# Mutations in a nanobody against DNMP kinase

The target is DNMP kinase from unclassified Caudoviricetes.

Target sequence: MIVGLIGYKNAGKTQITQAFRGLYPELPVRMIGFSNPLYKMLGVLGITEDEIQDKPNRNTPHPKLGGKSIQFALNSLGTDWGRKMIHENIWTDRAMDDAQSHLINFADNVRFPNEFDAVIDRDGLTVAIINPNVCDDGTAPEAHIADLQEQADYKLFNDPAKKSLNDCANELYQAIIQFRLNKCRTTKSFTLEV

Starting nanobody, numbered sequentially along the chain: EVQLVESGGGVVQPGGSLRLSCAASGFTYSTLVSYWYRQAAGIERELIARISESGSIKYVDSVKGRFTISRDNSENTMYLQMNSLRAEDTGLYYCAKRFKESNLVALTIWGQGTLVTVSS

Folding the sequences together gives this model.
Amino acid sequence: MIVGLIGYKNAGKTQITQAFRGLYPELPVRMIGFSNPLYKMLGVLGITEDEIQDKPNRNTPHPKLGGKSIQFALNSLGTDWGRKMIHENIWTDRAMDDAQSHLINFADNVRFPNEFDAVIDRDGLTVAIINPNVCDDGTAPEAHIADLQEQADYKLFNDPAKKSLNDCANELYQAIIQFRLNKCRTTKSFTLEV
Amino acid sequence: EVQLVESGGGVVQPGGSLRLSCAASGFTYSTLVSYWYRQAAGIERELIARISESGSIKYVDSVKGRFTISRDNSENTMYLQMNSLRAEDTGLYYCAKRFKESNLVALTIWGQGTLVTVSS
């Protein structure tokens, strides 16, 4: 099962999934990152995940890239080659190939319409993570989040004044259970009540 | 008591056209996404087209330019216009709707399917 989380930066998407794994350690969980295929390709060149995640240094010259930055490599490989020359969904499709049907697969950073569609097209659950203290940062990656949250299957309000992270994780679990129950009832009714 | 009923399936020659309909009953306007799927014998069910509440439309590459999804909200009906039909378009065609009721997780309801046969 795929679960896509839609929320602004610092809305608590990663913290809620970490709390979920802590509350339900018996549940098999995998994390899906839409940029993970790109990071793995840079990894073949010896660029570590720690270097990629070090955002202040992403724009500095890198010796393994002939003096180009990690950010230049991500943009040129991801956008110029991948999405523009090969296929608009090449990275999302490859990231989703890592999903396993017997696991709960969290795609915890859905920001774009094609990422949202990748969850929907694979019969996944979409969950809006809404923190009332967090807003659009005005960047291009966050331009779609409000509209995608309106289209989500469930709205989860992460207000730290009203709920703990464990309360949010339990609410996420109940949404997952209800989504699975809805699919079972729908499939049974479809087959039997014609 | 939400139901979807497909109609308009049948037998058609290659290059022919069919228009499928999906009538919904027991809904309010809380539809998030509407879908057309197809299933050929021995193959997994395939998403072929979808239309979101905002009107965003997507097709699978094999039907782009031949199939057109549309809806009539006043009649609670969705359509699939299928042109230039090929033998590989033969299968059972399902409509599905993903909708949201207040305070509940969205659910997807499936129709029973309508058979499309493209044969010479």

All structures and effects on binding described here are computed predictions, untested by experiment.

## Trial 1: V105P

The mutation V105P, in the nanobody's CDR3 loop, is expected to reduce affinity relative to the starting design. Val105 rests against the target's Tyr154, Ala175, Gln178 and Phe179, whereas the proline variant cannot be placed reliably on the target. Proline restricts the backbone and lacks an amide hydrogen, so it may distort this part of the loop. Valine stays.

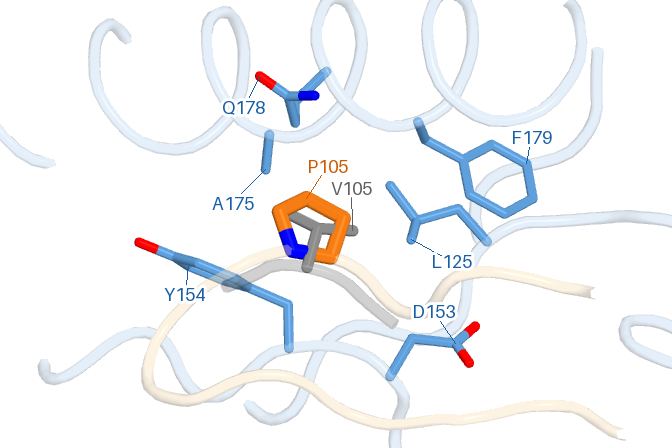
V105P is shown near target Tyr154, Ala175, Gln178 and Phe179, with the old side chain gray, the new one orange and target residues blue. Only one of the repeated predictions is pictured each time, with dashes for its possible hydrogen bonds; the description keeps to bonds found in a majority of the models.

## Trial 2: S52R

In CDR2, S52R is expected to enhance affinity greatly. Ser52 only grazes the target's Gln151. Arginine reaches far enough to hydrogen-bond to that residue, lie against Phe116 and form a salt bridge with Asp117. Its length and positive charge appear to suit this acidic helix, outweighing a lost contact between nanobody Arg98 and target Ile120. This variant becomes the best design so far.

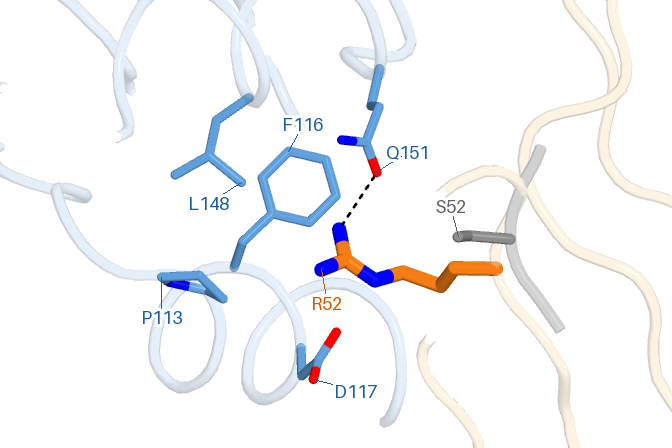
S52R is shown with target Phe116, Asp117 and Gln151.

## Trial 3: S30T and F99V

Together, S30T in CDR1 and F99V in CDR3 are predicted to enhance affinity. Neither position has a lasting target contact before or after, although nanobody Ser56 gains a hydrogen bond to target Asp117. An indirect effect on loop shape is possible, but the contacts establish no cause, and neither mutation can be credited alone. Both are carried forward.

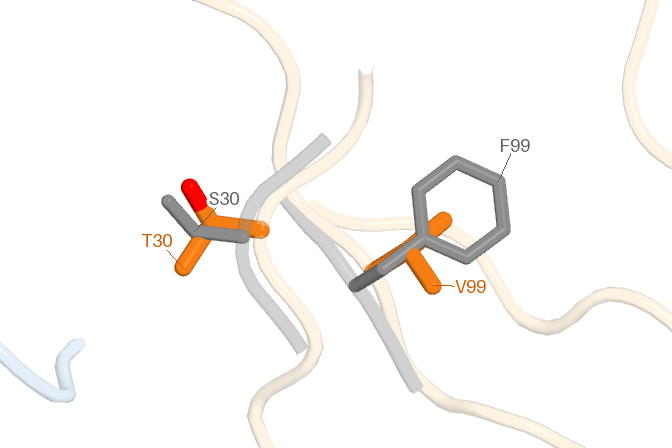
S30T and F99V are shown with no target residue close enough to draw.

## Trial 4: R50K and K100Y

A large reduction in affinity is expected when R50K in CDR2 accompanies K100Y in CDR3. In the best design so far, Arg50 forms salt bridges with target Asp117 and Asp121. Lys100 hydrogen-bonds to the backbone of target Ala152, despite lying near the similarly charged Lys155.

The variant has no dependable modeled placement. Lysine may span the aspartates less well than arginine's broad guanidinium group, and tyrosine may sacrifice the bond to Ala152, but these effects cannot be separated. Neither mutation is kept.

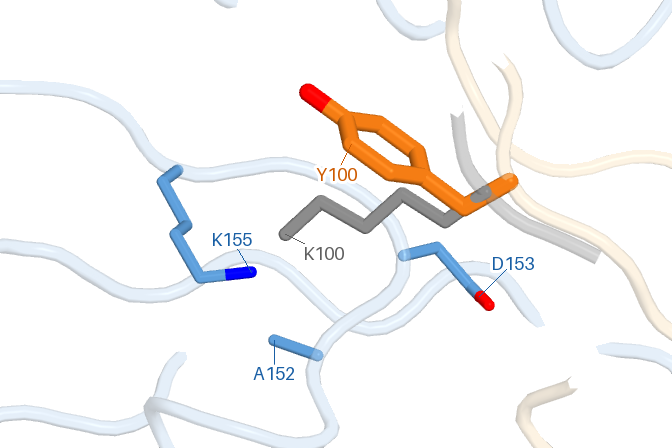
K100Y is shown beside target Ala152, Asp153 and Lys155.

## Trial 5: R98V

The CDR3 mutation R98V is expected to reduce affinity sharply. Arg98 forms a salt bridge with target Asp153, donates a hydrogen bond to the backbone of Gly124 and leans on Phe179. How the variant would sit is uncertain, but a short, uncharged valine can supply neither polar interaction, which probably explains the loss. Arg98 is retained.

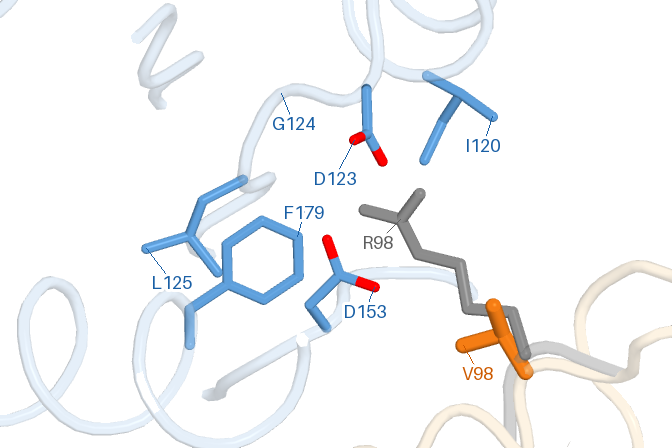
R98V is laid onto the earlier design's pose, near target Gly124, Asp153 and Phe179.

## Trial 6: T108N

Predicted affinity is essentially unchanged by T108N in CDR3. Neither threonine nor asparagine engages the target consistently, so this exchange of small polar side chains seems to matter little to the interface. The best design so far keeps Thr108.

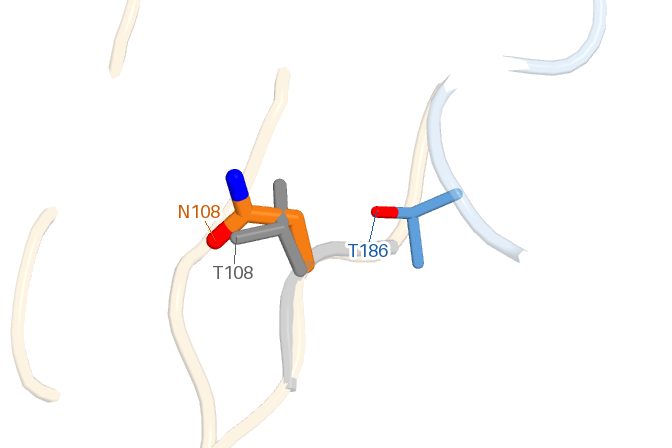
T108N is shown with target Thr186.

## Trial 7: L32T

With L32T in CDR1, affinity is expected to fall steeply. Both leucine and threonine sit against target Gln151, so the contacts alone do not explain the result. The larger, more hydrophobic leucine may fill the space better or support the neighboring loops. It remains in place.

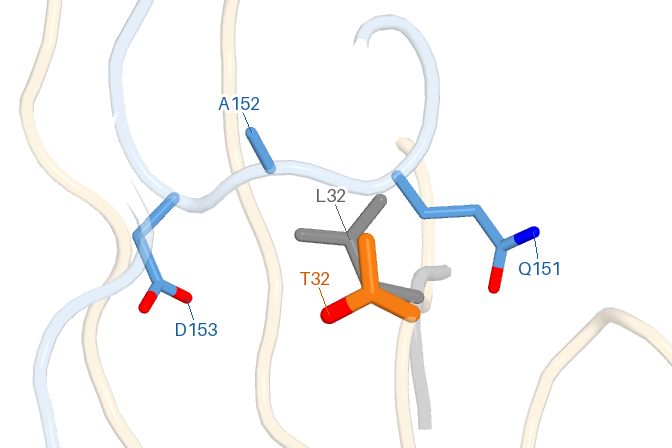
L32T is shown next to target Gln151, Ala152 and Asp153.

## Trial 8: R50Q and T108V

Combining R50Q in CDR2 with T108V in CDR3 is expected to reduce affinity greatly. The salt bridges from Arg50 to target Asp117 and Asp121 disappear, and neutral Gln50 merely brushes Asp121. Nanobody Ser56 also loses its hydrogen bond to Asp117. Position 108 makes no persistent contact in either form, so the lost charge pairing is the likelier cause, though the trial does not isolate it. The pair is discarded.

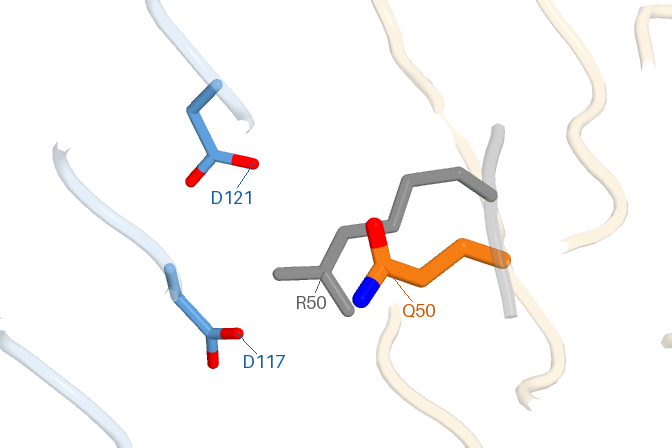
R50Q is shown with target Asp117 and Asp121.

## Trial 9: R98G and L104Q

Much lower affinity is predicted for the CDR3 pair R98G and L104Q. Leu104 only skims target Asp153 and Tyr154, while Arg98 engages Gly124, Asp153 and Phe179. Modeling gives no trustworthy complex for the variant. Removing the arginine side chain could account for this, as R98V suggests, although L104Q may contribute. Neither is adopted.

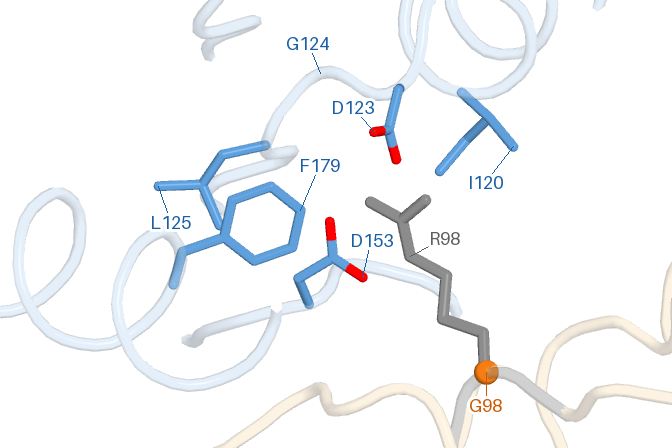
R98G is overlaid on the earlier design's pose, with target Gly124, Asp153 and Phe179.

## Trial 10: S56K and A106D

S56K in CDR2 and A106D in CDR3 are together expected to reduce affinity severely. Ser56 hydrogen-bonds to target Asp117. Ala106 nestles against target Asp153, pairs with it through a hydrogen bond between their backbones, and also bonds through its backbone to Asn182.

The variant's position on the target is unresolved. An aspartate at 106 would plausibly repel Asp153, and lysine may be too long to replace the serine's bond. Either could be responsible, and both are left behind.

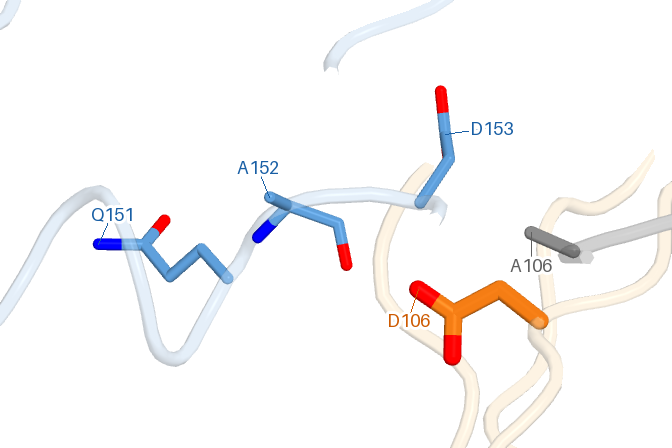
A106D is shown alongside target Gln151, Ala152 and Asp153.

## Trial 11: V33D

Introducing V33D into CDR1 brings a large drop in expected affinity. Either side chain makes only glancing contact with target Ile120, but with aspartate the nanobody shifts. Its Leu32 leaves target Gln151, its Ser56 loses the bond to Asp117, and its Arg98 hydrogen-bonds to the backbone of Gln151 instead of Gly124. A negative charge beside a hydrophobic residue on an acidic surface probably drives this rearrangement. Val33 is kept.

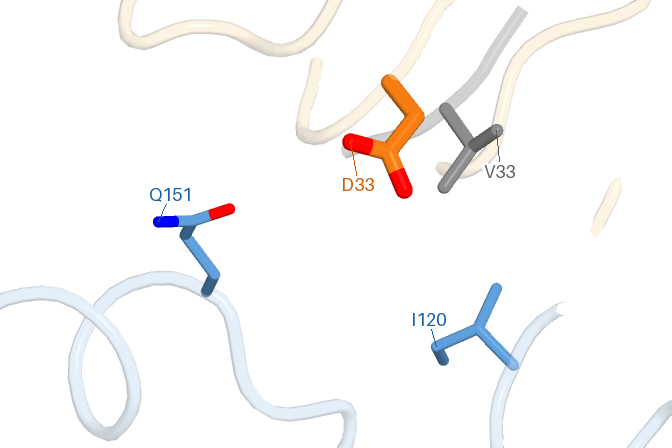
V33D is shown with target Ile120 and Gln151.

## Trial 12: R50Y and R98T

Affinity is expected to be greatly reduced by R50Y in CDR2 with R98T in CDR3. The original arginines pair with target Asp117, Asp121 and Asp153, and without them no convincing bound arrangement emerges. Neither replacement is positively charged, which fits a need to complement these aspartates, although each mutation's share is unknown. Both arginines stay.

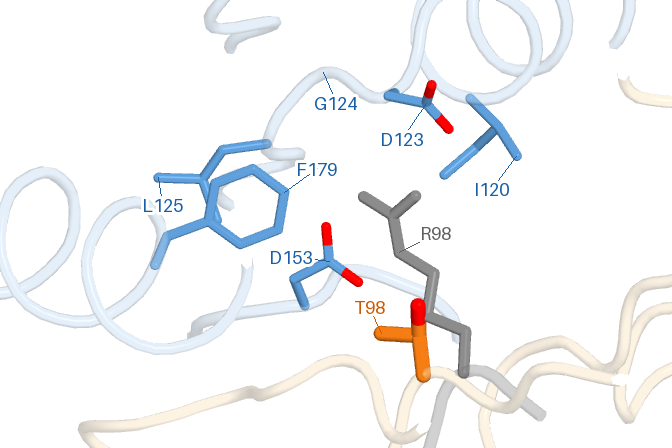
R98T is shown near target Gly124, Asp153 and Phe179.

## Trial 13: V105N

V105N in CDR3 is predicted to reduce affinity strongly. Asparagine preserves valine's contacts with target Ala175, Gln178 and Phe179 and adds a hydrogen bond to the Ala175 backbone, while nanobody Lys100 settles against target Asp153. However, contact with Tyr154 is lost, as is the backbone bond between nanobody Ala106 and Asp153. The new interactions apparently cannot repay the cost of disturbing that pairing and placing an amide in a largely hydrophobic site. Valine is retained.

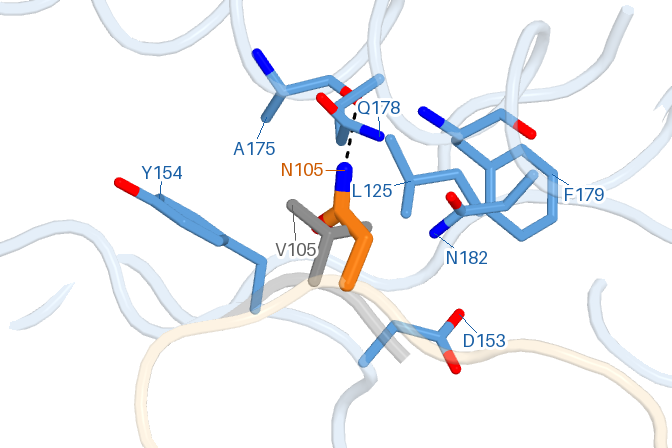
V105N is shown among target Tyr154, Ala175, Gln178 and Phe179.

## Trial 14: L107W and T108V

The adjacent CDR3 mutations L107W and T108V are expected to enhance affinity. Trp107 lies against target Asn182, as leucine does, and Val108 makes a faint contact with Thr186 where threonine has no steady partner. The broad indole ring may cover the target helix more fully, but the contacts change little and neither mutation is tested alone. Both enter the best design so far.

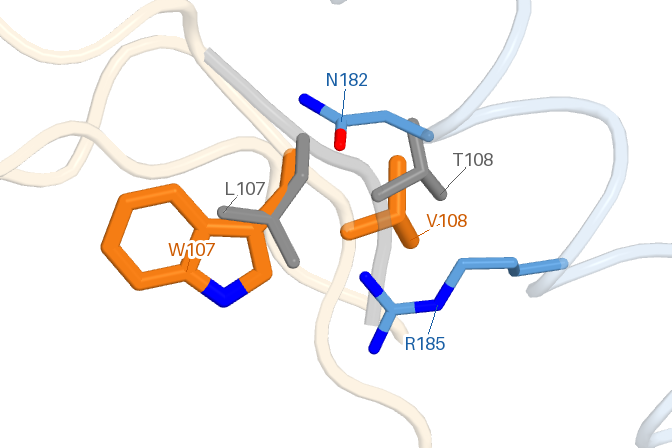
L107W and T108V are shown with target Asn182 and Arg185.

## Trial 15: R52S

Returning to serine in CDR2 with R52S is expected to reduce affinity. Arg52 contacts target Phe116, forms a salt bridge with Asp117 and hydrogen-bonds to Gln151, while serine maintains none of these interactions. Nanobody Arg98 regains its contact with target Ile120, apparently too little to compensate. The direction agrees with trial 2, and Arg52 stays.

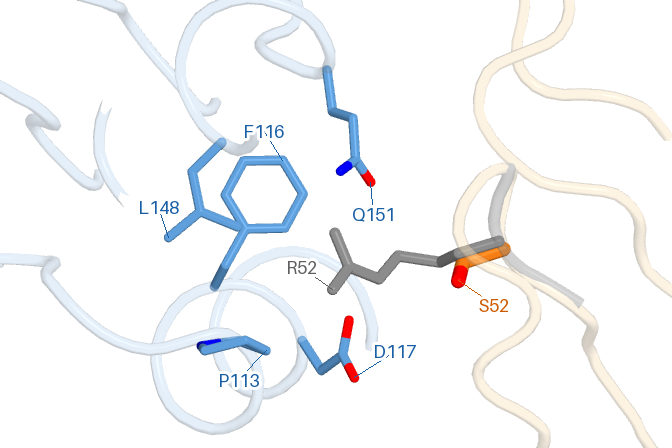
R52S is shown beside target Phe116, Asp117 and Gln151.

## The design with S30T, S52R, F99V, L107W and T108V

The best design overall comes from trial 14. Its interface is modeled with confidence, and its expected affinity is far higher than that of the starting nanobody.

Final sequence: EVQLVESGGGVVQPGGSLRLSCAASGFTYTTLVSYWYRQAAGIERELIARIRESGSIKYVDSVKGRFTISRDNSENTMYLQMNSLRAEDTGLYYCAKRVKESNLVAWVIWGQGTLVTVSS

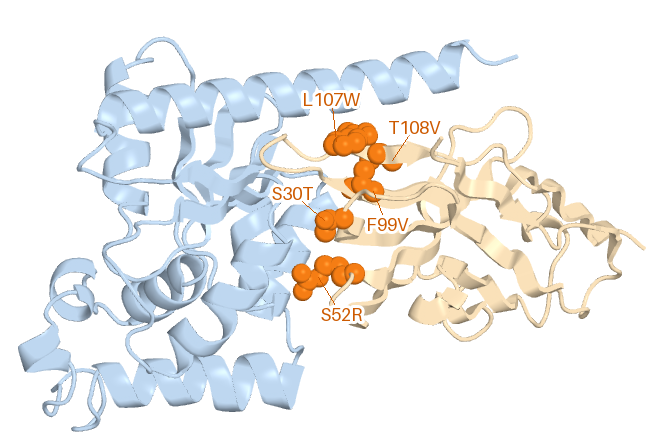
The whole final complex is shown with the target pale blue, the nanobody pale orange and the side chains that differ from the start as orange spheres.

## What this target wants from a binder

The predictions favor positive side chains facing the target's aspartates. In CDR2, Arg50, Arg52 and Lys58 complement the helix bearing Asp117 and Asp121, supported by a hydrogen bond from Ser56. In CDR3, Arg98 pairs with target Asp153. Single mutations support arginine at 52 and 98, while the evidence at 50 comes from paired mutations.

They also favor nonpolar side chains nearby: Leu32 against target Gln151, Val105 against Tyr154 and Phe179, and a small Ala106 where the backbones meet. Trp107 with Val108 is favored as a pair, as is Thr30 with Val99, although the latter pair makes no steady target contact.

The models argue against replacing the interface arginines, putting proline or asparagine at 105, or shortening Leu32 to threonine. They also disfavor a negative charge at nanobody position 33 and, less certainly, at 106.